Minibinder design against a Methanospirillum nucleotidyltransferase domain-containing protein

The binder covered a methionine-rich helix of this Methanospirillum protein and reached toward neighbouring strands and loops that carried both acidic and hydrophobic side chains. All structures were computed, and every statement about binding came from a prediction of the interface rather than a measurement.

Target sequence: MRGDPILHQFEQDAVPLIKNLYHPEHLLVFGSRAQNRAHEGSDIDVILVSEEFRTIPFVMRMTDVLMKVPFLVHVDYICYTPDEYTRLIHTSSIIRDALEGPVIALV

The starting design, a 72-residue binder with three helices, was the first lead: SSEMEEEIRKVEKYMEKIKEKLEKMPKEERRRKIAELRRSLERYKRLGFSDDELFKIALEKLEKFIEELEAQ

Modelled complex:
């Protein structure tokens, strides 16, 4: 069975831009695309971890990425600094639930 | 608190920068980008970060910002 062509396109087109702009420690795909339940138009759910987000208010981080990194379908970027991410895997049920399920690490 | 006020000012400054960038885009690209921002906001609202006062205030400001962009 072929994989997810949209996710493959994301890895080819968007991930290099993200790496150049944010130098992330982690880029993790979760949700429907990681669970092999996605259809063609499904969002891509991403946890993006980069020290560069320290200077951007949390609520504006997804906007910053969306403005700089175009892609064919909508991408939900949940953006953390490394220290925020480390703290959240211990304290947030939402993040822990996402990470306990299937995850595809692209960085 | 003055810490919360400072963070809210940072959000407001960032929103102004985004508005300037959107105004320079062709109309169709701007419309698609605004719709993308709306979808992201609605995803955050469904996740429910209800215990963080700063986050709630910032989301309300972001929602008003997006509403203004959609009205243009």
């Amino acid at each position: 069975m072929r994989g997810d062509p949209i996710l493959h396109q994301f890895e080819q087109d968007a991930v290099p831009l993200i790496k150049n702009l944010y130098h992330p420690e982690h880029l993790l795909v979760f949700g429907s695309r990681a669970q092999n339940r996605a259809h063609e138009g499904s969002d891509i759910d991403v946890i993006l971890v980069s020290e560069e987000f320290r200077t951007i208010p949390f609520v504006m981080r997804m906007t910053d990425v969306l403005m700089k990194v175009p892609f064919l379908v909508h991408v939900d970027y949940i953006c953390y600094t490394p220290d925020e991410y480390t703290r959240l895997i211990h304290t947030s049920s939402i993040i822990r639930d996402a990470l306990e399920g299937p995850v595809i690490a692209l960085v | 608190s003055s810490e919360m006020e400072e963070e809210i000012r940072k959000v407001e400054k960032y929103m102004e920068k985004i508005k300037e960038k959107l105004e320079k885009m062709p109309k169709e690209e701007r419309r698609r980008k605004i719709a993308e921002l709306r979808r992201s906001l609605e995803r955050y609202k469904r996740l429910g970060f209800s215990d963080d006062e700063l986050f709630k205030i910032a989301l309300e400001k972001l929602e008003k910002f997006i509403e203004e962009l959609e009205a243009q």

The first design carried L22G in binder helix 1, where leucine had packed on target Met67. Versus the current lead, it was predicted to bind far worse. Glycine held no steady contact, and losing the side chain probably both uncovered Met67 and loosened the helix.

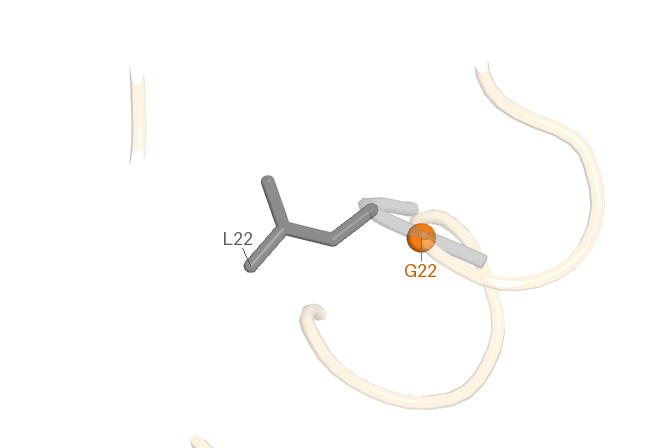
L22G with the old binder overlaid on the new pose and no target residue close enough to draw; close-ups show old side chains in gray, new ones in orange and target residues in blue. Throughout, dashed lines are the polar contacts of just the one model drawn; the text follows the consensus of the predictions, so the two can differ.

L62M replaced a helix 3 leucine that lay against target Met60. The variant's predicted affinity was lower. Methionine kept that contact, but the binder's Val11 and Met25 lost contacts, so the more flexible side chain may have disturbed nearby packing.

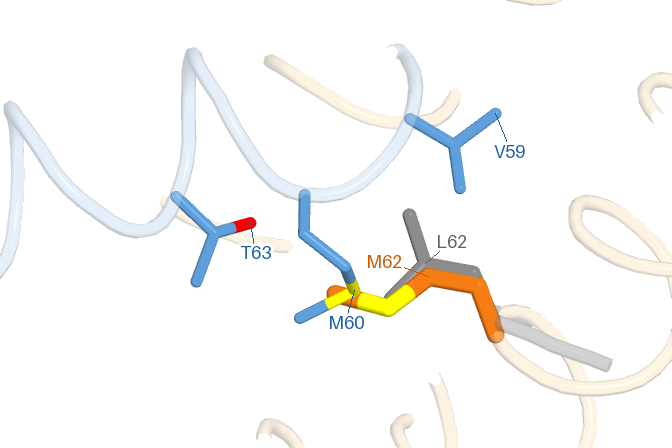
L62M with target Val59, Met60 and Thr63.

L47H changed a helix 2 leucine that only grazed target Ile78 and Ile94. Following the mutation, modelled binding was essentially unaltered. Histidine still brushed Ile94, and so light a contact apparently tolerated a more polar group.

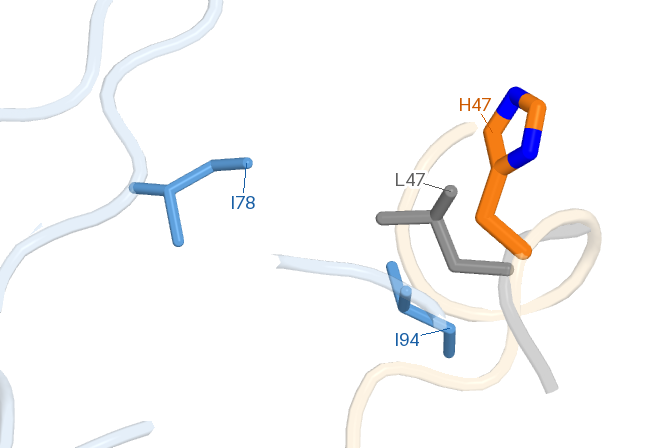
L47H with target Ile78 and Ile94.

Y14L removed a helix 1 tyrosine that packed on target Ile56, Met60 and Asp64 and hydrogen-bonded to Asp64. The mutation strengthened predicted binding, and this design became the current lead. Leucine packed on target Pro57 and Met60. The hydrogen bond was evidently dispensable, and a compact aliphatic side chain may have fitted this nonpolar patch better.

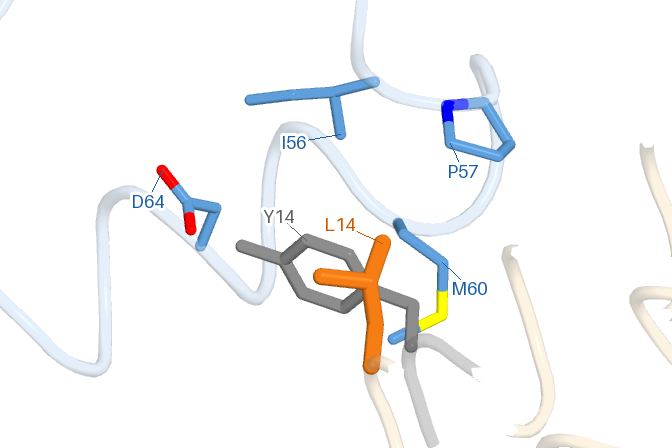
Y14L with target Ile56, Pro57, Met60 and Asp64.

K21F altered a helix 1 lysine that rested on target Met67. Introducing it lowered the computed affinity. Phenylalanine also packed on Met67, so the contacts did not explain the decline.

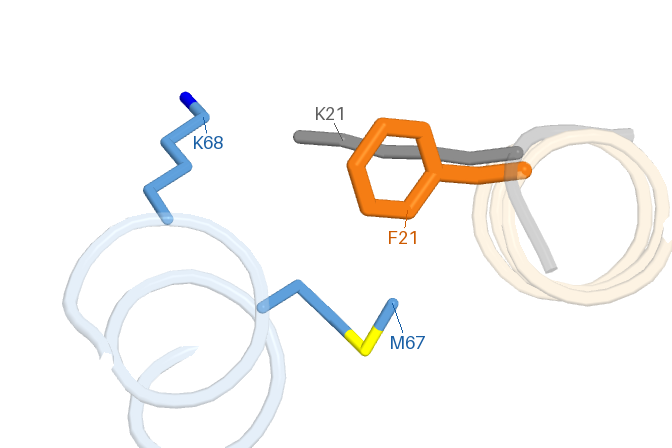
K21F with target Met67 and Lys68.

K33Y replaced a helix 2 lysine that hydrogen-bonded to the backbone of target Leu66 and packed on Met67. Against the current lead, it was expected to bind far worse. The complex could not be modelled with confidence, leaving its contacts unknown. A rigid ring was plausibly a poor substitute for a flexible chain that could reach the backbone with its amine.

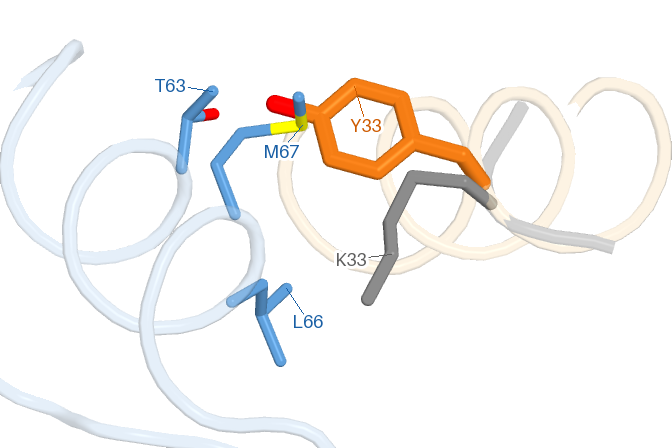
K33Y overlaid on the earlier design's pose, with target Thr63, Leu66 and Met67.

A58T enlarged a helix 3 alanine that touched target Val59. Predicted affinity was higher, and the mutation joined Y14L in the current lead. Threonine stayed on Val59, perhaps filling the space more snugly, while the binder's Glu7 gained contact with target Pro57.

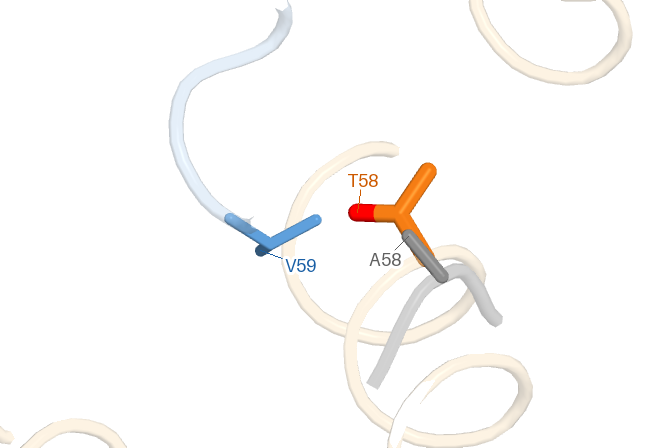
A58T with target Val59.

V11A trimmed a helix 1 valine that packed on target Pro57 and Met60. Afterwards, modelled binding was about the same, and the mutation was not kept. Alanine retained only Pro57, which suggested that valine's extra bulk contributed little.

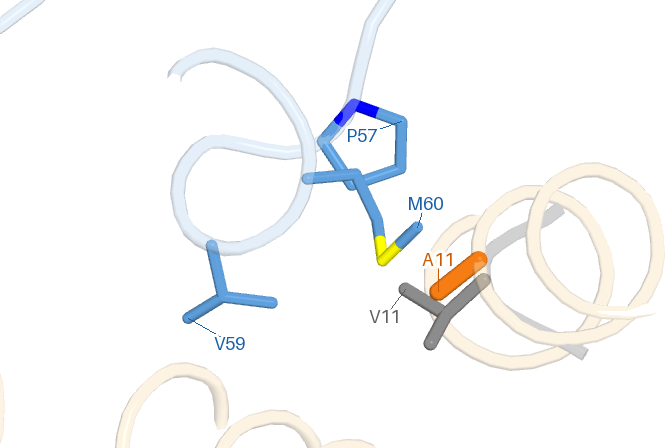
V11A with target Pro57, Val59 and Met60.

R43W exchanged a helix 2 arginine that formed salt bridges with Asp45 and Asp76 on the target's strands. It left predicted binding roughly as it was, and the lead did not change. Tryptophan packed on target Met62, Asp76 and Ile78, so the ring's packing may have offset the lost charge pairing.

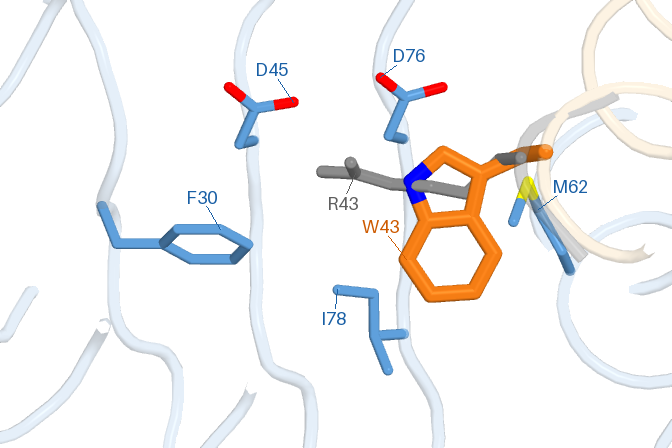
R43W with target Phe30, Asp45, Met62, Asp76 and Ile78.

E36D shortened a helix 2 glutamate that lay against target Leu66 and His74. Introducing it kept the computed affinity near that of the current lead. Aspartate still touched Leu66 and hydrogen-bonded to His74, so either acid seemed to serve.

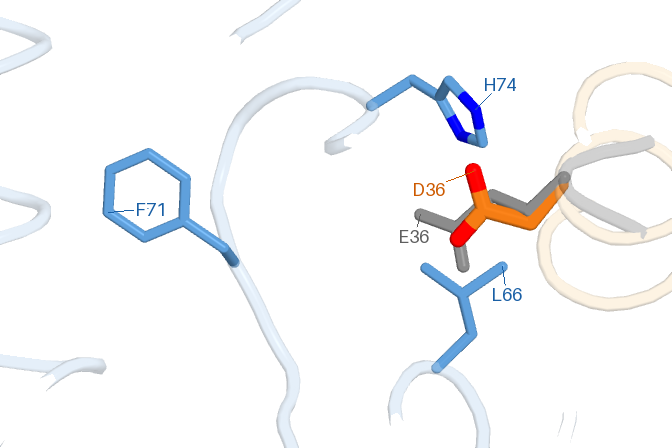
E36D with target Leu66, Phe71 and His74.

The next design combined L14F/I18V/L62I. Binder Leu14 had packed on target Pro57 and Met60, Ile18 had packed on Thr63 and Met67, and Leu62 had only skimmed Val59 and Met60. Versus the current lead, the combination was predicted to bind worse. Phenylalanine added target Ile56, valine kept both partners, and isoleucine packed on Val59 and Met60. These contacts did not account for the drop, and no single mutation could be blamed.

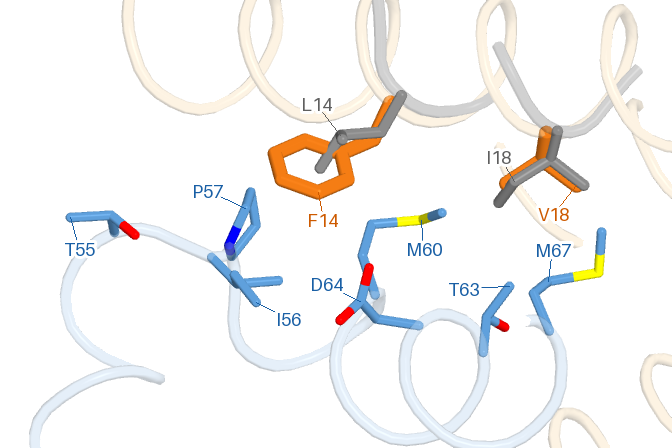
L14F and I18V with target residues including Ile56, Pro57, Met60, Thr63 and Met67.

V11A/R39K/R43W changed the binder valine on target Pro57 and Met60, a helix 2 arginine that paired with target Asp43 and packed on His74, and the arginine that bridged to Asp45 and Asp76. Predicted affinity was higher, and all three mutations were carried into the current lead. Alanine and lysine kept their predecessors' partners, while tryptophan packed on target Phe30, Asp76 and Ile78.

Nearby, the binder's Tyr44 gained a hydrogen bond to the backbone of target Tyr77, its Leu47 backbone bonded to target Ser92, and its Phe49 reached target Ile78. This end of the binder may have seated more closely. V11A and R43W had each been neutral alone and R39K was never tried alone, so the credit belonged to the combination.

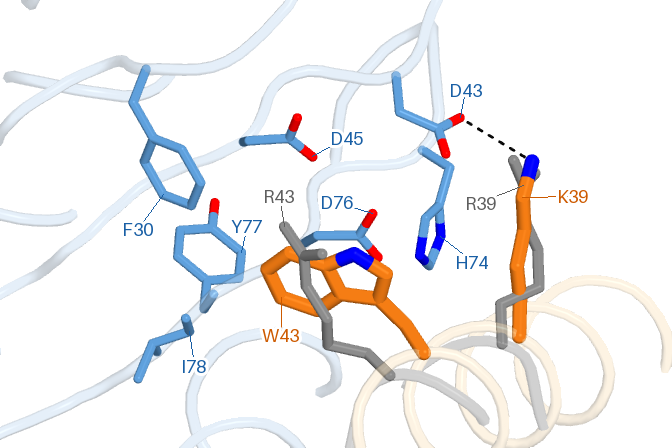
R43W and R39K with target residues including Phe30, Asp43, Asp45, His74, Asp76 and Ile78.

K39N replaced the binder lysine that paired with target Asp43 and leaned on His74. Following the mutation, computed binding was little changed, and the lead stood. Asparagine kept only His74, implying that the salt bridge added little.

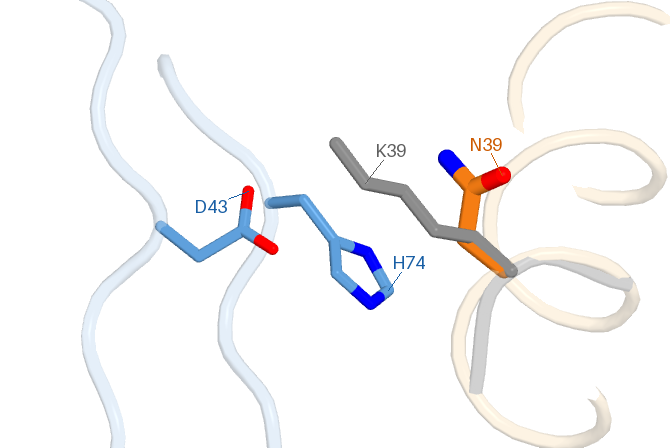
K39N with target Asp43 and His74.

F49E changed a phenylalanine in the binder loop after helix 2, which nestled among target Phe58, Ile78, His90, Thr91 and Ile95. The mutation weakened predicted binding. Glutamate found no lasting partner, probably because this largely hydrophobic pocket offered little to compensate for burying a charge.

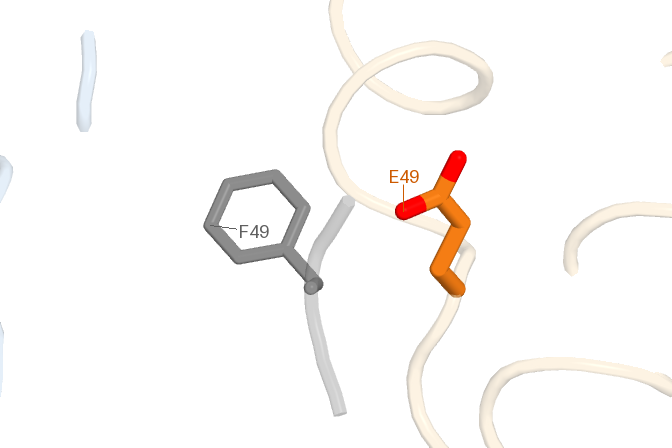
F49E with the old binder overlaid on the new pose and no target residue close enough to draw.

G48S altered the adjacent loop glycine, which lay just within reach of target Thr91 and Ser92. Introducing it lowered the expected affinity. Serine made no steady contact, and the binder's Trp43 lost target Phe30. The loop may have needed a backbone conformation that glycine adopts most easily.

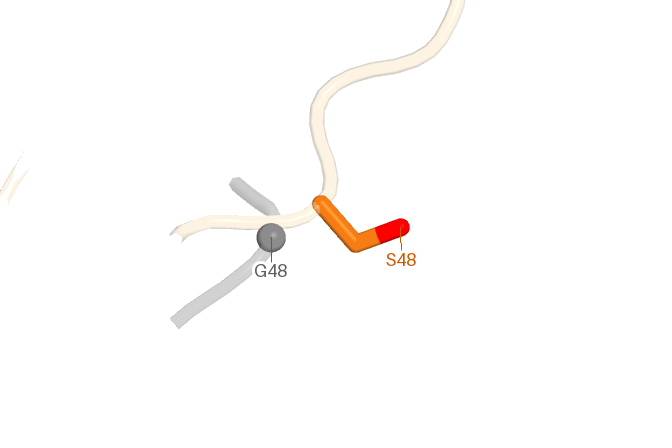
G48S, with no target residue close enough to draw.

L41E replaced a helix 2 leucine that had only marginal contact with target Met62. Compared with the current lead, it was predicted to bind far worse. Glutamate had no stable target contact, and binder Leu37 and Ser40 shifted partners. The leucine may have mainly supported the binder's own packing, which a charge would disrupt.

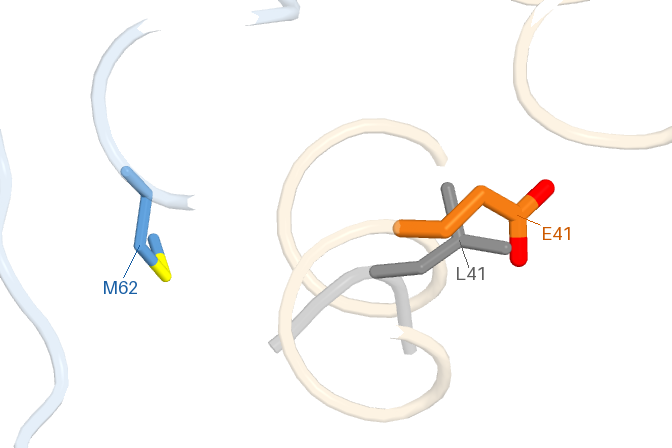
L41E with target Met62.

L37R/G48N/F49R changed a helix 2 leucine on target Thr63 and Leu66, the loop glycine near Thr91 and Ser92, and the phenylalanine in the pocket. Modelled affinity was far lower. Binder Arg37 kept both partners and hydrogen-bonded to Thr63, Asn48 made no steady contact, and Arg49 retained only target Phe58. Binder Ile18 and Leu22 also lost target Met67. The result agreed with the earlier loop mutations, although the three effects could not be separated.

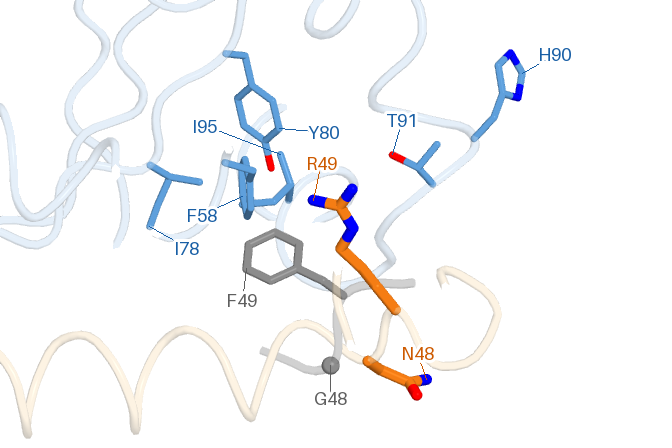
F49R and G48N with target Phe58, Ile78, Tyr80, His90, Thr91 and Ile95.

I18V/W43K/F49S replaced the binder isoleucine on target Met67, the tryptophan on Phe30, Asp76 and Ile78, and the pocket phenylalanine. Following these mutations, predicted binding was reduced. Valine touched target Thr63 and Met67, lysine formed a salt bridge with Asp45 and packed on Asp76, and serine held no contact. The hydrogen bonds to target Tyr77 and Ser92 disappeared. Losing both aromatic rings was a plausible cause, but none of the mutations was isolated.

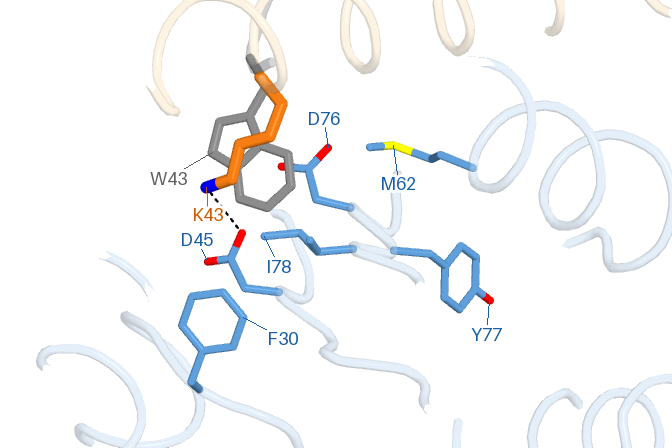
W43K with target Phe30, Asp45, Met62, Asp76, Tyr77 and Ile78.

The best design overall carried V11A/Y14L/R39K/R43W/A58T. It had a confidently modelled interface and was predicted to bind far better than the starting design.

Final sequence: SSEMEEEIRKAEKLMEKIKEKLEKMPKEERRRKIAELRKSLEWYKRLGFSDDELFKITLEKLEKFIEELEAQ

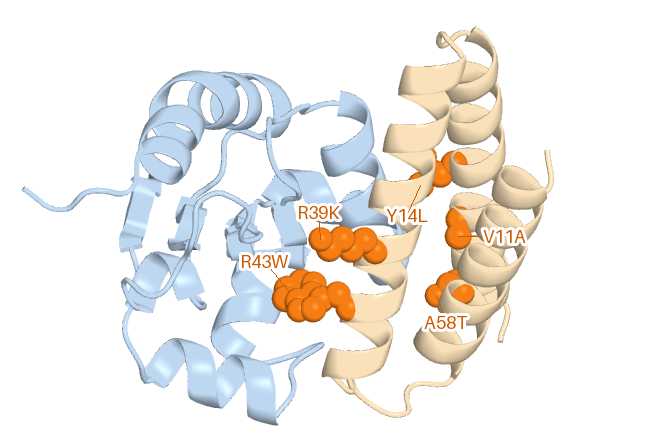
The final complex, with the target in pale blue, the binder in pale orange and side chains that differ from the start as orange spheres.

The predictions favored close, mostly nonpolar packing on the target's helix and the loop before it: Leu14 on target Met60, Thr58 on target Val59, and leucine over methionine at binder position 62, with alanine sufficient at 11 against target Pro57. Around target Met67, they favored keeping Leu22, Lys21 and Lys33, the last bonded to the backbone of target Leu66. Toward the strands, they favored Phe49 in the pocket lined by target Phe58, Ile78 and Ile95, supported by Gly48 and Leu41. Trp43 on target Phe30 and Ile78 came out ahead only together with Ala11 and Lys39.

Binder positions 36, 39 and 47 tolerated the substitutions tried, and salt bridges to the target's aspartates appeared replaceable. The predictions argued against glycine at binder position 22, aromatic rings at 21 or 33, a side chain at 48, and acidic residues at 41 or 49.